Reading the interface of a minibinder and an SH3b domain protein

The surface this binder covers is a patchwork of strands and loops, with aromatic side chains lying among acidic and basic ones. It belongs to an SH3b domain-containing protein from Bacteroidota, and the binder is a helical miniprotein of 75 residues. All structures and binding effects here are computed, and none has been tested experimentally.

Target sequence: MKTLLSILACFLCQTTFAQFGIIADQDGYVNVRKSPTSSAAIIDTLGNGQIVFCIKKEGVWYTTDYHLNPIKNKSGFIHTSRVKLIPDFEKIQSEKQTDTSITFKKDSIKLTITRRKFNPKGNKLFYYKSSPKENEIPWIVKINGKHFWGTDGDIPKYQYGQMRLSIGNEIINLPTENLFEPTIFFTKVYRDAKKNTIYIVASNSDGAGAYEVLWIIENGAFKQQIITIPF

Starting binder: MTYRKIAVARYKKKVLKNPSEKKIIQFAVMLLQKGMEEELKAFLESLSPKNKKAAEKFLKYFAKEYGFDIDFLKI

Each round makes one or more swaps in the best design so far and compares the variant with it. Swapped residues always belong to the binder.

1. Problem: The Ala7→Tyr/Arg10→Trp/Lys34→Val variant and the starting design are predicted to bind about equally. True or false? Solution: True, so the start stays. In helix 1, Tyr7 reaches the target's Phe11 and Phe231, while Trp10 loses the arginine's contacts. In helix 2, Val34 gives up a salt bridge to target Asp65 and hydrogen bonds to the backbone of Ile229 and Phe231. Gains and losses may cancel.

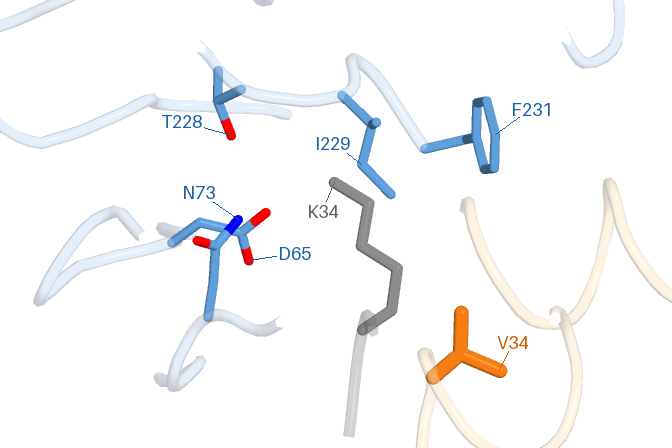
Lys34→Val near target Asp65, Ile229 and Phe231, with the old side chain gray, the new one orange and target residues blue. These views use one predicted model apiece and draw its polar contacts as dashes; the text follows the consensus of the predictions, so the two can differ.

2. Problem: Where does Arg4→His land in predicted binding, relative to the starting design? Solution: On par, and it is not kept. This helix 1 position trades a salt bridge to target Asp65 and a hydrogen bond to Ser75 for contact with Ile55. Binder Lys22 also gains a salt bridge to target Asp152, which may help compensate.

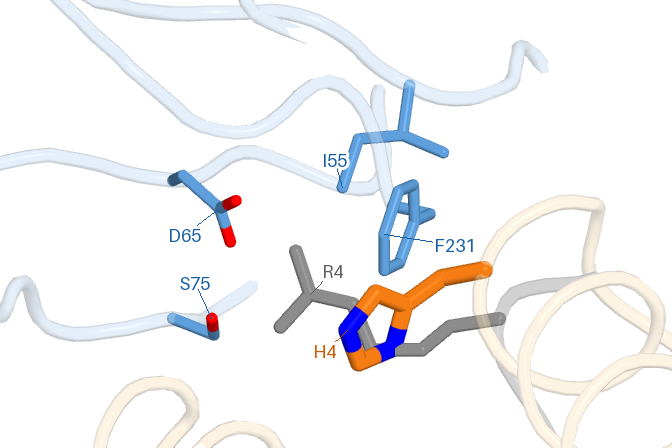
Arg4→His with target Ile55, Asp65 and Ser75.

3. Problem: Which way, if any, does Glu65→Arg/Tyr66→Phe/Phe68→Tyr move predicted binding? Solution: Downward, so the swaps are dropped. These residues, in helix 4 and the following loop, originally meet target Lys142, Ile71, His147 and Lys72. The variant cannot be placed reliably. Arginine facing lysine is a plausible problem, but this round cannot separate the swaps.

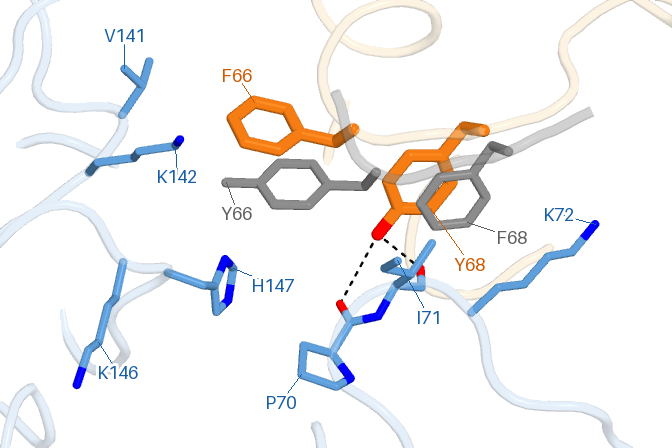
Tyr66→Phe and Phe68→Tyr with target Ile71, Lys72 and His147.

4. Problem: Should Ala7→Val be considered a predicted downgrade from the starting design? Solution: No, it is a large upgrade and becomes the best design so far. Alanine only grazes the target, whereas valine rests against its terminal Phe231. Binder Arg4 and Val8 also engage that residue, and Thr2 meets target Phe77. A compact hydrophobic group probably seats helix 1 better. Tyrosine reached Phe231 too, without a net gain, but came with other swaps.

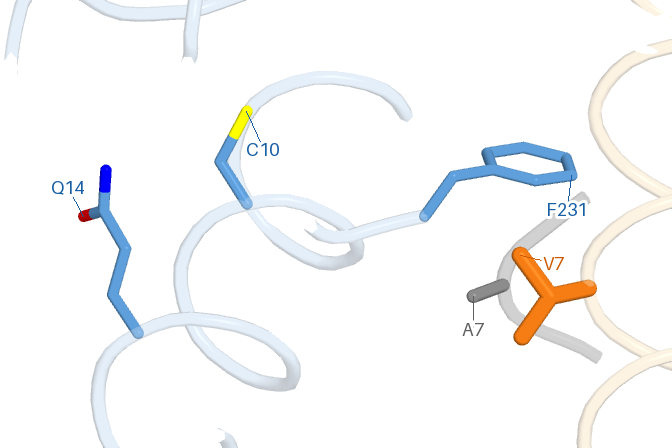
Ala7→Val with target Cys10, Gln14 and Phe231.

5. Problem: Gln26→Glu and the best design so far bind about equally in the model. True or false? Solution: False; the variant is predicted to bind worse and is set aside. From helix 2, glutamine hydrogen-bonds to the backbone of target Asp152. Glutamate lacks the amide donor and brings a negative charge beside that aspartate, so repulsion likely replaces a useful bond.

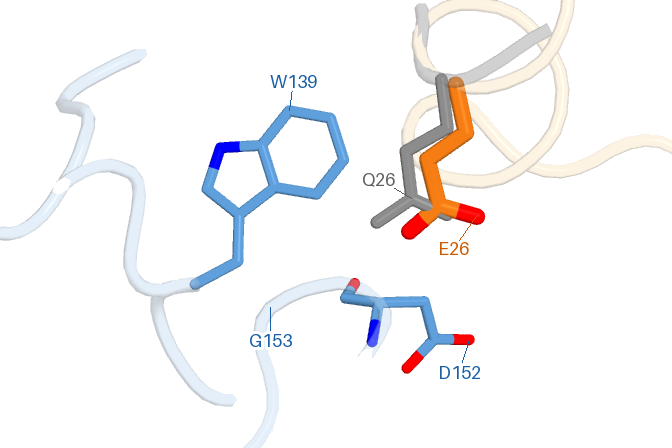
Gln26→Glu with target Trp139, Asp152 and Gly153.

6. Problem: Where does Arg4→Asn/Asn18→Tyr/Lys22→Val fall against the best design so far? Solution: Far below it in predicted binding, and it is discarded. Val22 in helix 2 still touches target Trp139 but loses the lysine's salt bridges to Asp152 and Asp154. Asn4 loses the arginine's bonds, loop position 18 makes no lasting contact either way, and the binder repositions. Removing positive charge from acidic partners probably hurts, though no swap is isolated.

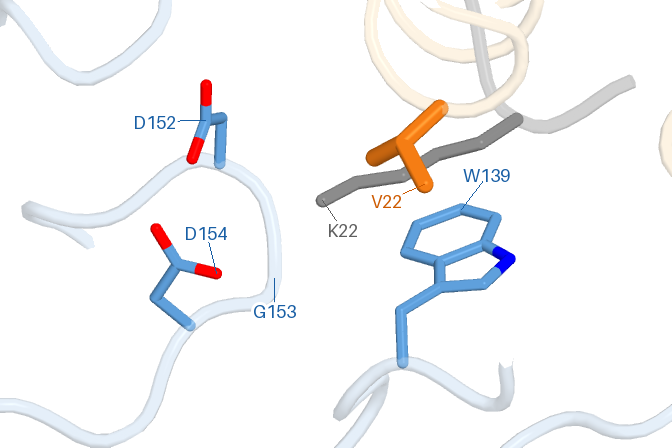
Lys22→Val with target Trp139, Asp152 and Asp154.

7. Problem: What is the direction of any predicted change with Tyr11→Lys/Gln33→Met/Tyr61→Trp? Solution: Upward, and all three swaps are carried forward. Lys11 keeps helix 1 against target Phe231. Met33 in helix 2 exchanges contact with target Ile71 for Trp149, retaining a backbone hydrogen bond to Asn73. In helix 4, Trp61 lies against target Val141 and Lys142, which tyrosine only brushed. Fuller nonpolar contact may explain the gain, but the credit belongs to the set.

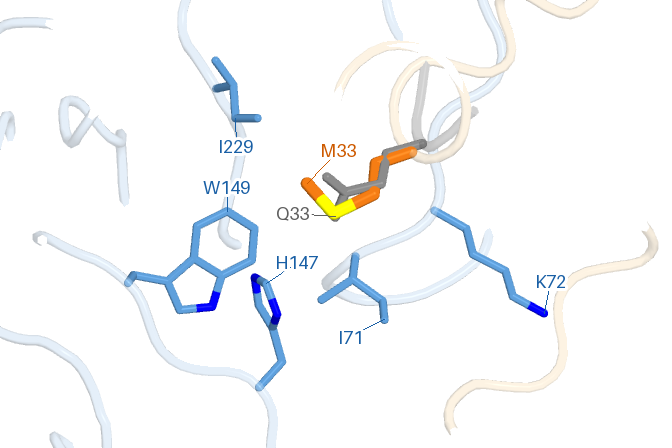
Gln33→Met with target Ile71, His147 and Trp149.

8. Problem: Is Val15→Ile a downgrade in modelled binding? Solution: No, essentially a lateral move, and valine stays. Neither side chain at this helix 1 position makes persistent contact with the target, so the extra carbon presumably has little to act on.

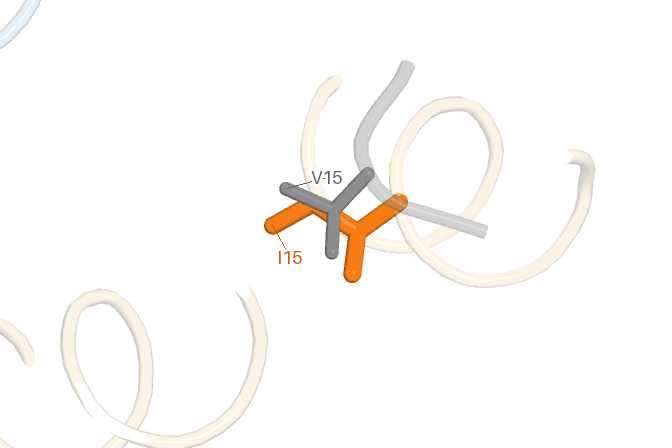
Val15→Ile, with no target residue near enough to draw.

9. Problem: Glu21→Asp/Met30→Ala/Met36→Leu is predicted to match the best design so far. True or false? Solution: True, and the swaps are not adopted. In helix 2, Asp21 preserves the hydrogen bond to target Ser130, and Ala30 still touches Phe231. Leu36, in a loop, skims that same ring. Binder Gln26 and Phe58 lose contact with target Trp139, without an evident net cost.

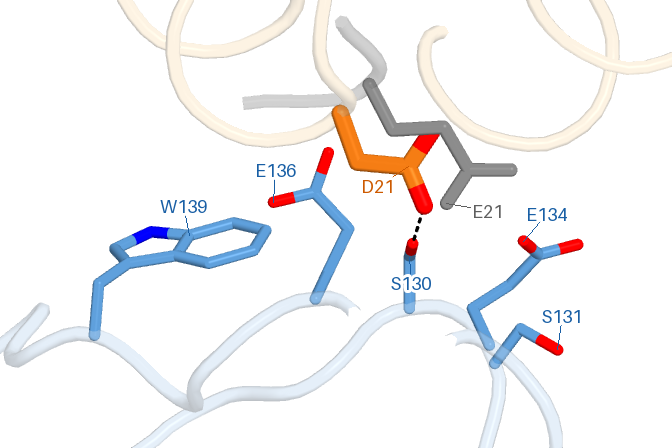
Glu21→Asp with target Ser130, Glu134 and Glu136.

10. Problem: Where does Lys11→Met land relative to the best design so far? Solution: Level with it in predicted binding, so lysine remains. Both side chains lean on target Phe231 from helix 1. This suggests that the contact depends on a stretch of nonpolar chain and has little use for the charge.

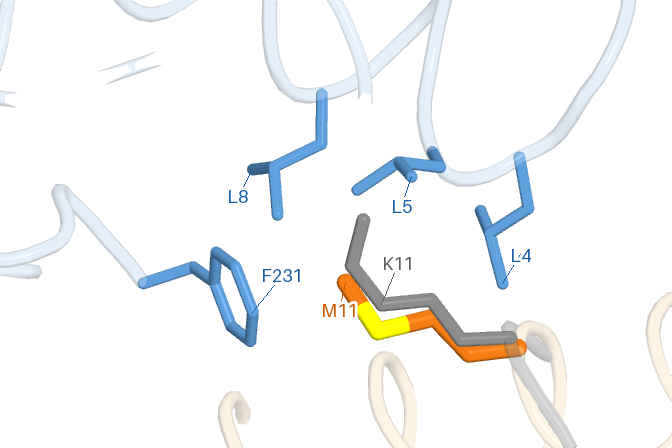
Lys11→Met with target Leu4, Leu5, Leu8 and Phe231.

11. Problem: Does Glu21→Met move predicted binding up or down? Solution: Neither, and glutamate stays. Methionine touches target Ser130 but gives up the hydrogen bond to it. It also removes a negative charge near target Glu134 and Glu136, so the lost bond and the eased repulsion may balance.

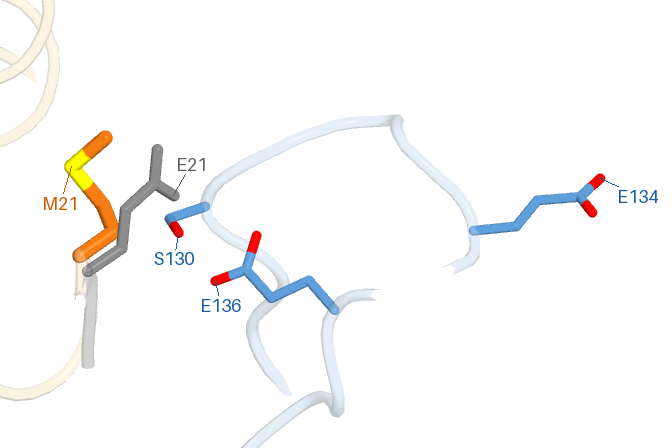
Glu21→Met with target Ser130, Glu134 and Glu136.

12. Problem: Should Glu65→Arg on its own count as a predicted downgrade? Solution: Yes, a large one, and it is rejected. The helix 4 glutamate forms a salt bridge with target Lys142, whereas the arginine variant has no dependable modelled position. Reversing the charge probably turns attraction into repulsion, which could also account for round 3.

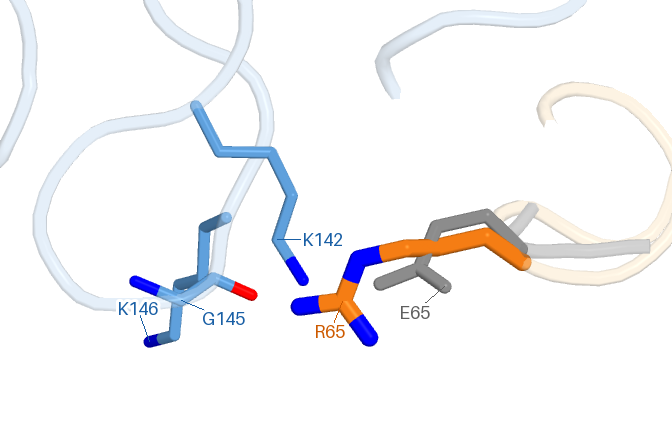
Glu65→Arg, overlaid on the earlier design's pose, with target Lys142 and Lys146.

13. Problem: Met33→Arg/Lys50→Arg/Glu65→Arg is expected to bind about as well as the best design so far. True or false? Solution: False; it is predicted to bind far worse and is dropped. The original residues meet target Trp149, Glu134 and Lys142 respectively, with Lys50 forming a salt bridge from helix 4. The variant's placement is uncertain. Arg65 alone was enough for a large loss, so the other swaps cannot be judged.

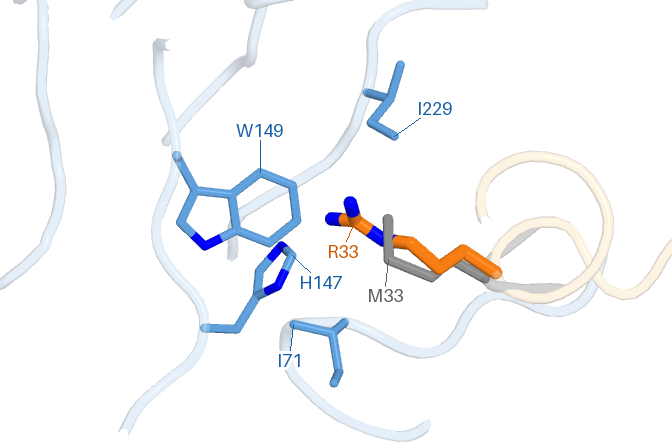
Met33→Arg, overlaid on the earlier design's pose, with target Ile71, His147 and Trp149.

14. Problem: Where does Lys57→Leu stand against the best design so far? Solution: Far below it in predicted binding, so lysine is retained. Both residues make only glancing contact with target Tyr128 from helix 4. Yet the binder shifts, and its Thr2, Arg4 and Gln26 lose contacts with target Phe77, Phe231 and Trp139 respectively. The local contacts do not explain why.

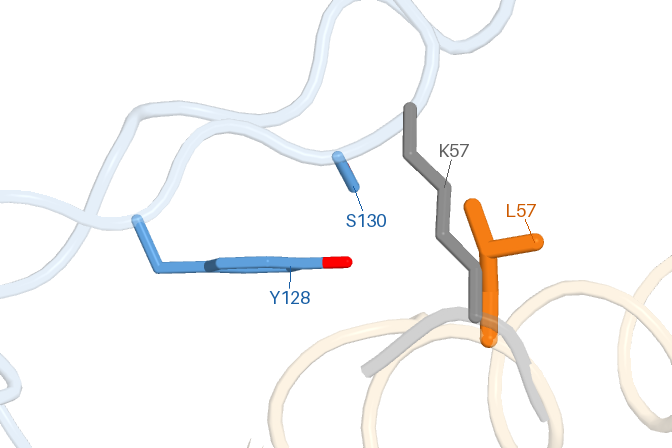
Lys57→Leu with target Tyr128 and Ser130.

15. Problem: Which way, if any, does modelled binding go with Phe58→Leu? Solution: Sharply downward, and the swap is discarded. The helix 4 phenylalanine nestles among target Tyr128, Trp139 and Val141; with leucine, no trustworthy arrangement emerges. Leucine is hydrophobic too, but probably lacks the size and flat face that suit this aromatic patch.

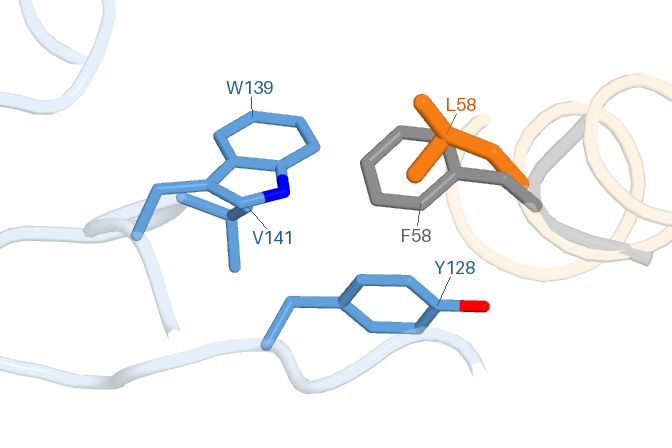
Phe58→Leu, overlaid on the earlier design's pose, with target Tyr128, Trp139 and Val141.

16. Problem: Is Phe62→Leu a predicted downgrade? Solution: Yes, a large one, and phenylalanine stays. The variant cannot be positioned with confidence, although Phe62 only brushes target His147. So slight a contact does not account for the loss. The ring may instead brace helix 4 within the binder.

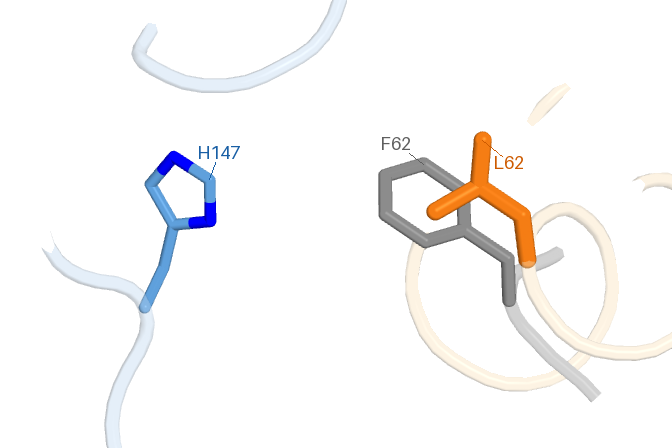
Phe62→Leu with target His147.

17. Problem: Glu21→Asp/Phe58→Leu/Phe68→Thr and the best design so far are predicted to bind about equally. True or false? Solution: False; the variant fares far worse in the prediction, lacks a reliable placement and is not kept. Leu58 already caused a large loss alone, while Asp21 was tolerated in round 9's combination. Thr68 removes a ring that lay against target Ile71 and Lys72, but its own effect is unknown.

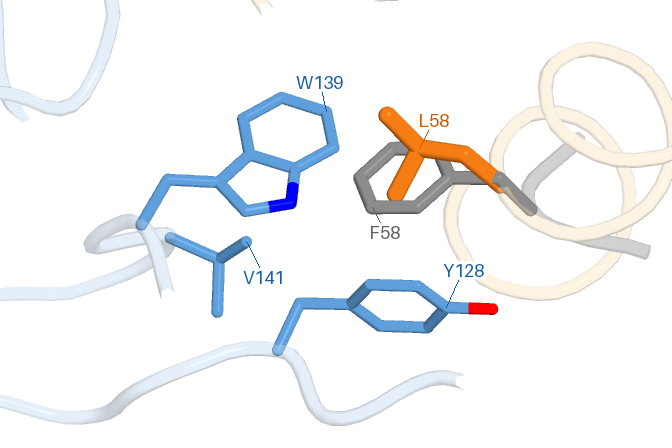
Phe58→Leu with target Tyr128, Trp139 and Val141.

The overall best is the round 7 design, carrying Ala7→Val/Tyr11→Lys/Gln33→Met/Tyr61→Trp. It is predicted to bind far better than the start, with a confidently modelled interface.

Final binder: MTYRKIVVARKKKKVLKNPSEKKIIQFAVMLLMKGMEEELKAFLESLSPKNKKAAEKFLKWFAKEYGFDIDFLKI

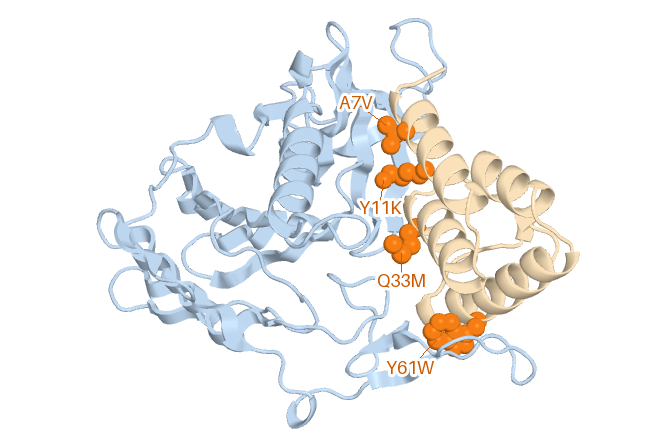
The final complex, with the target pale blue, the binder pale orange and side chains that differ from the start shown as orange spheres.

So what does this target want? The predictions favor nonpolar contact with its aromatic residues: a compact valine at binder position 7 against Phe231, and phenylalanine at 58 against Tyr128, Trp139 and Val141. They also favor Met33 by the target's Trp149 and Trp61 by its Val141 and Lys142, though these were tested only together and with Lys11.

Around those patches, the models favor complementary polar groups. Binder position 65 suits an acid facing the target's Lys142. The target's Asp152 and Asp154 loop suits a neutral hydrogen-bond donor at binder position 26 and, less certainly, lysine at 22. Binder positions 11, 15 and 21 tolerate the alternatives tried, and 4 accepts histidine.

The predictions argue against placing like charges face to face, as with binder Glu26 or Arg65, and against leucine at 57, 58 or 62. Binder Lys57 and Phe62 appear worth keeping even though they hardly meet the target.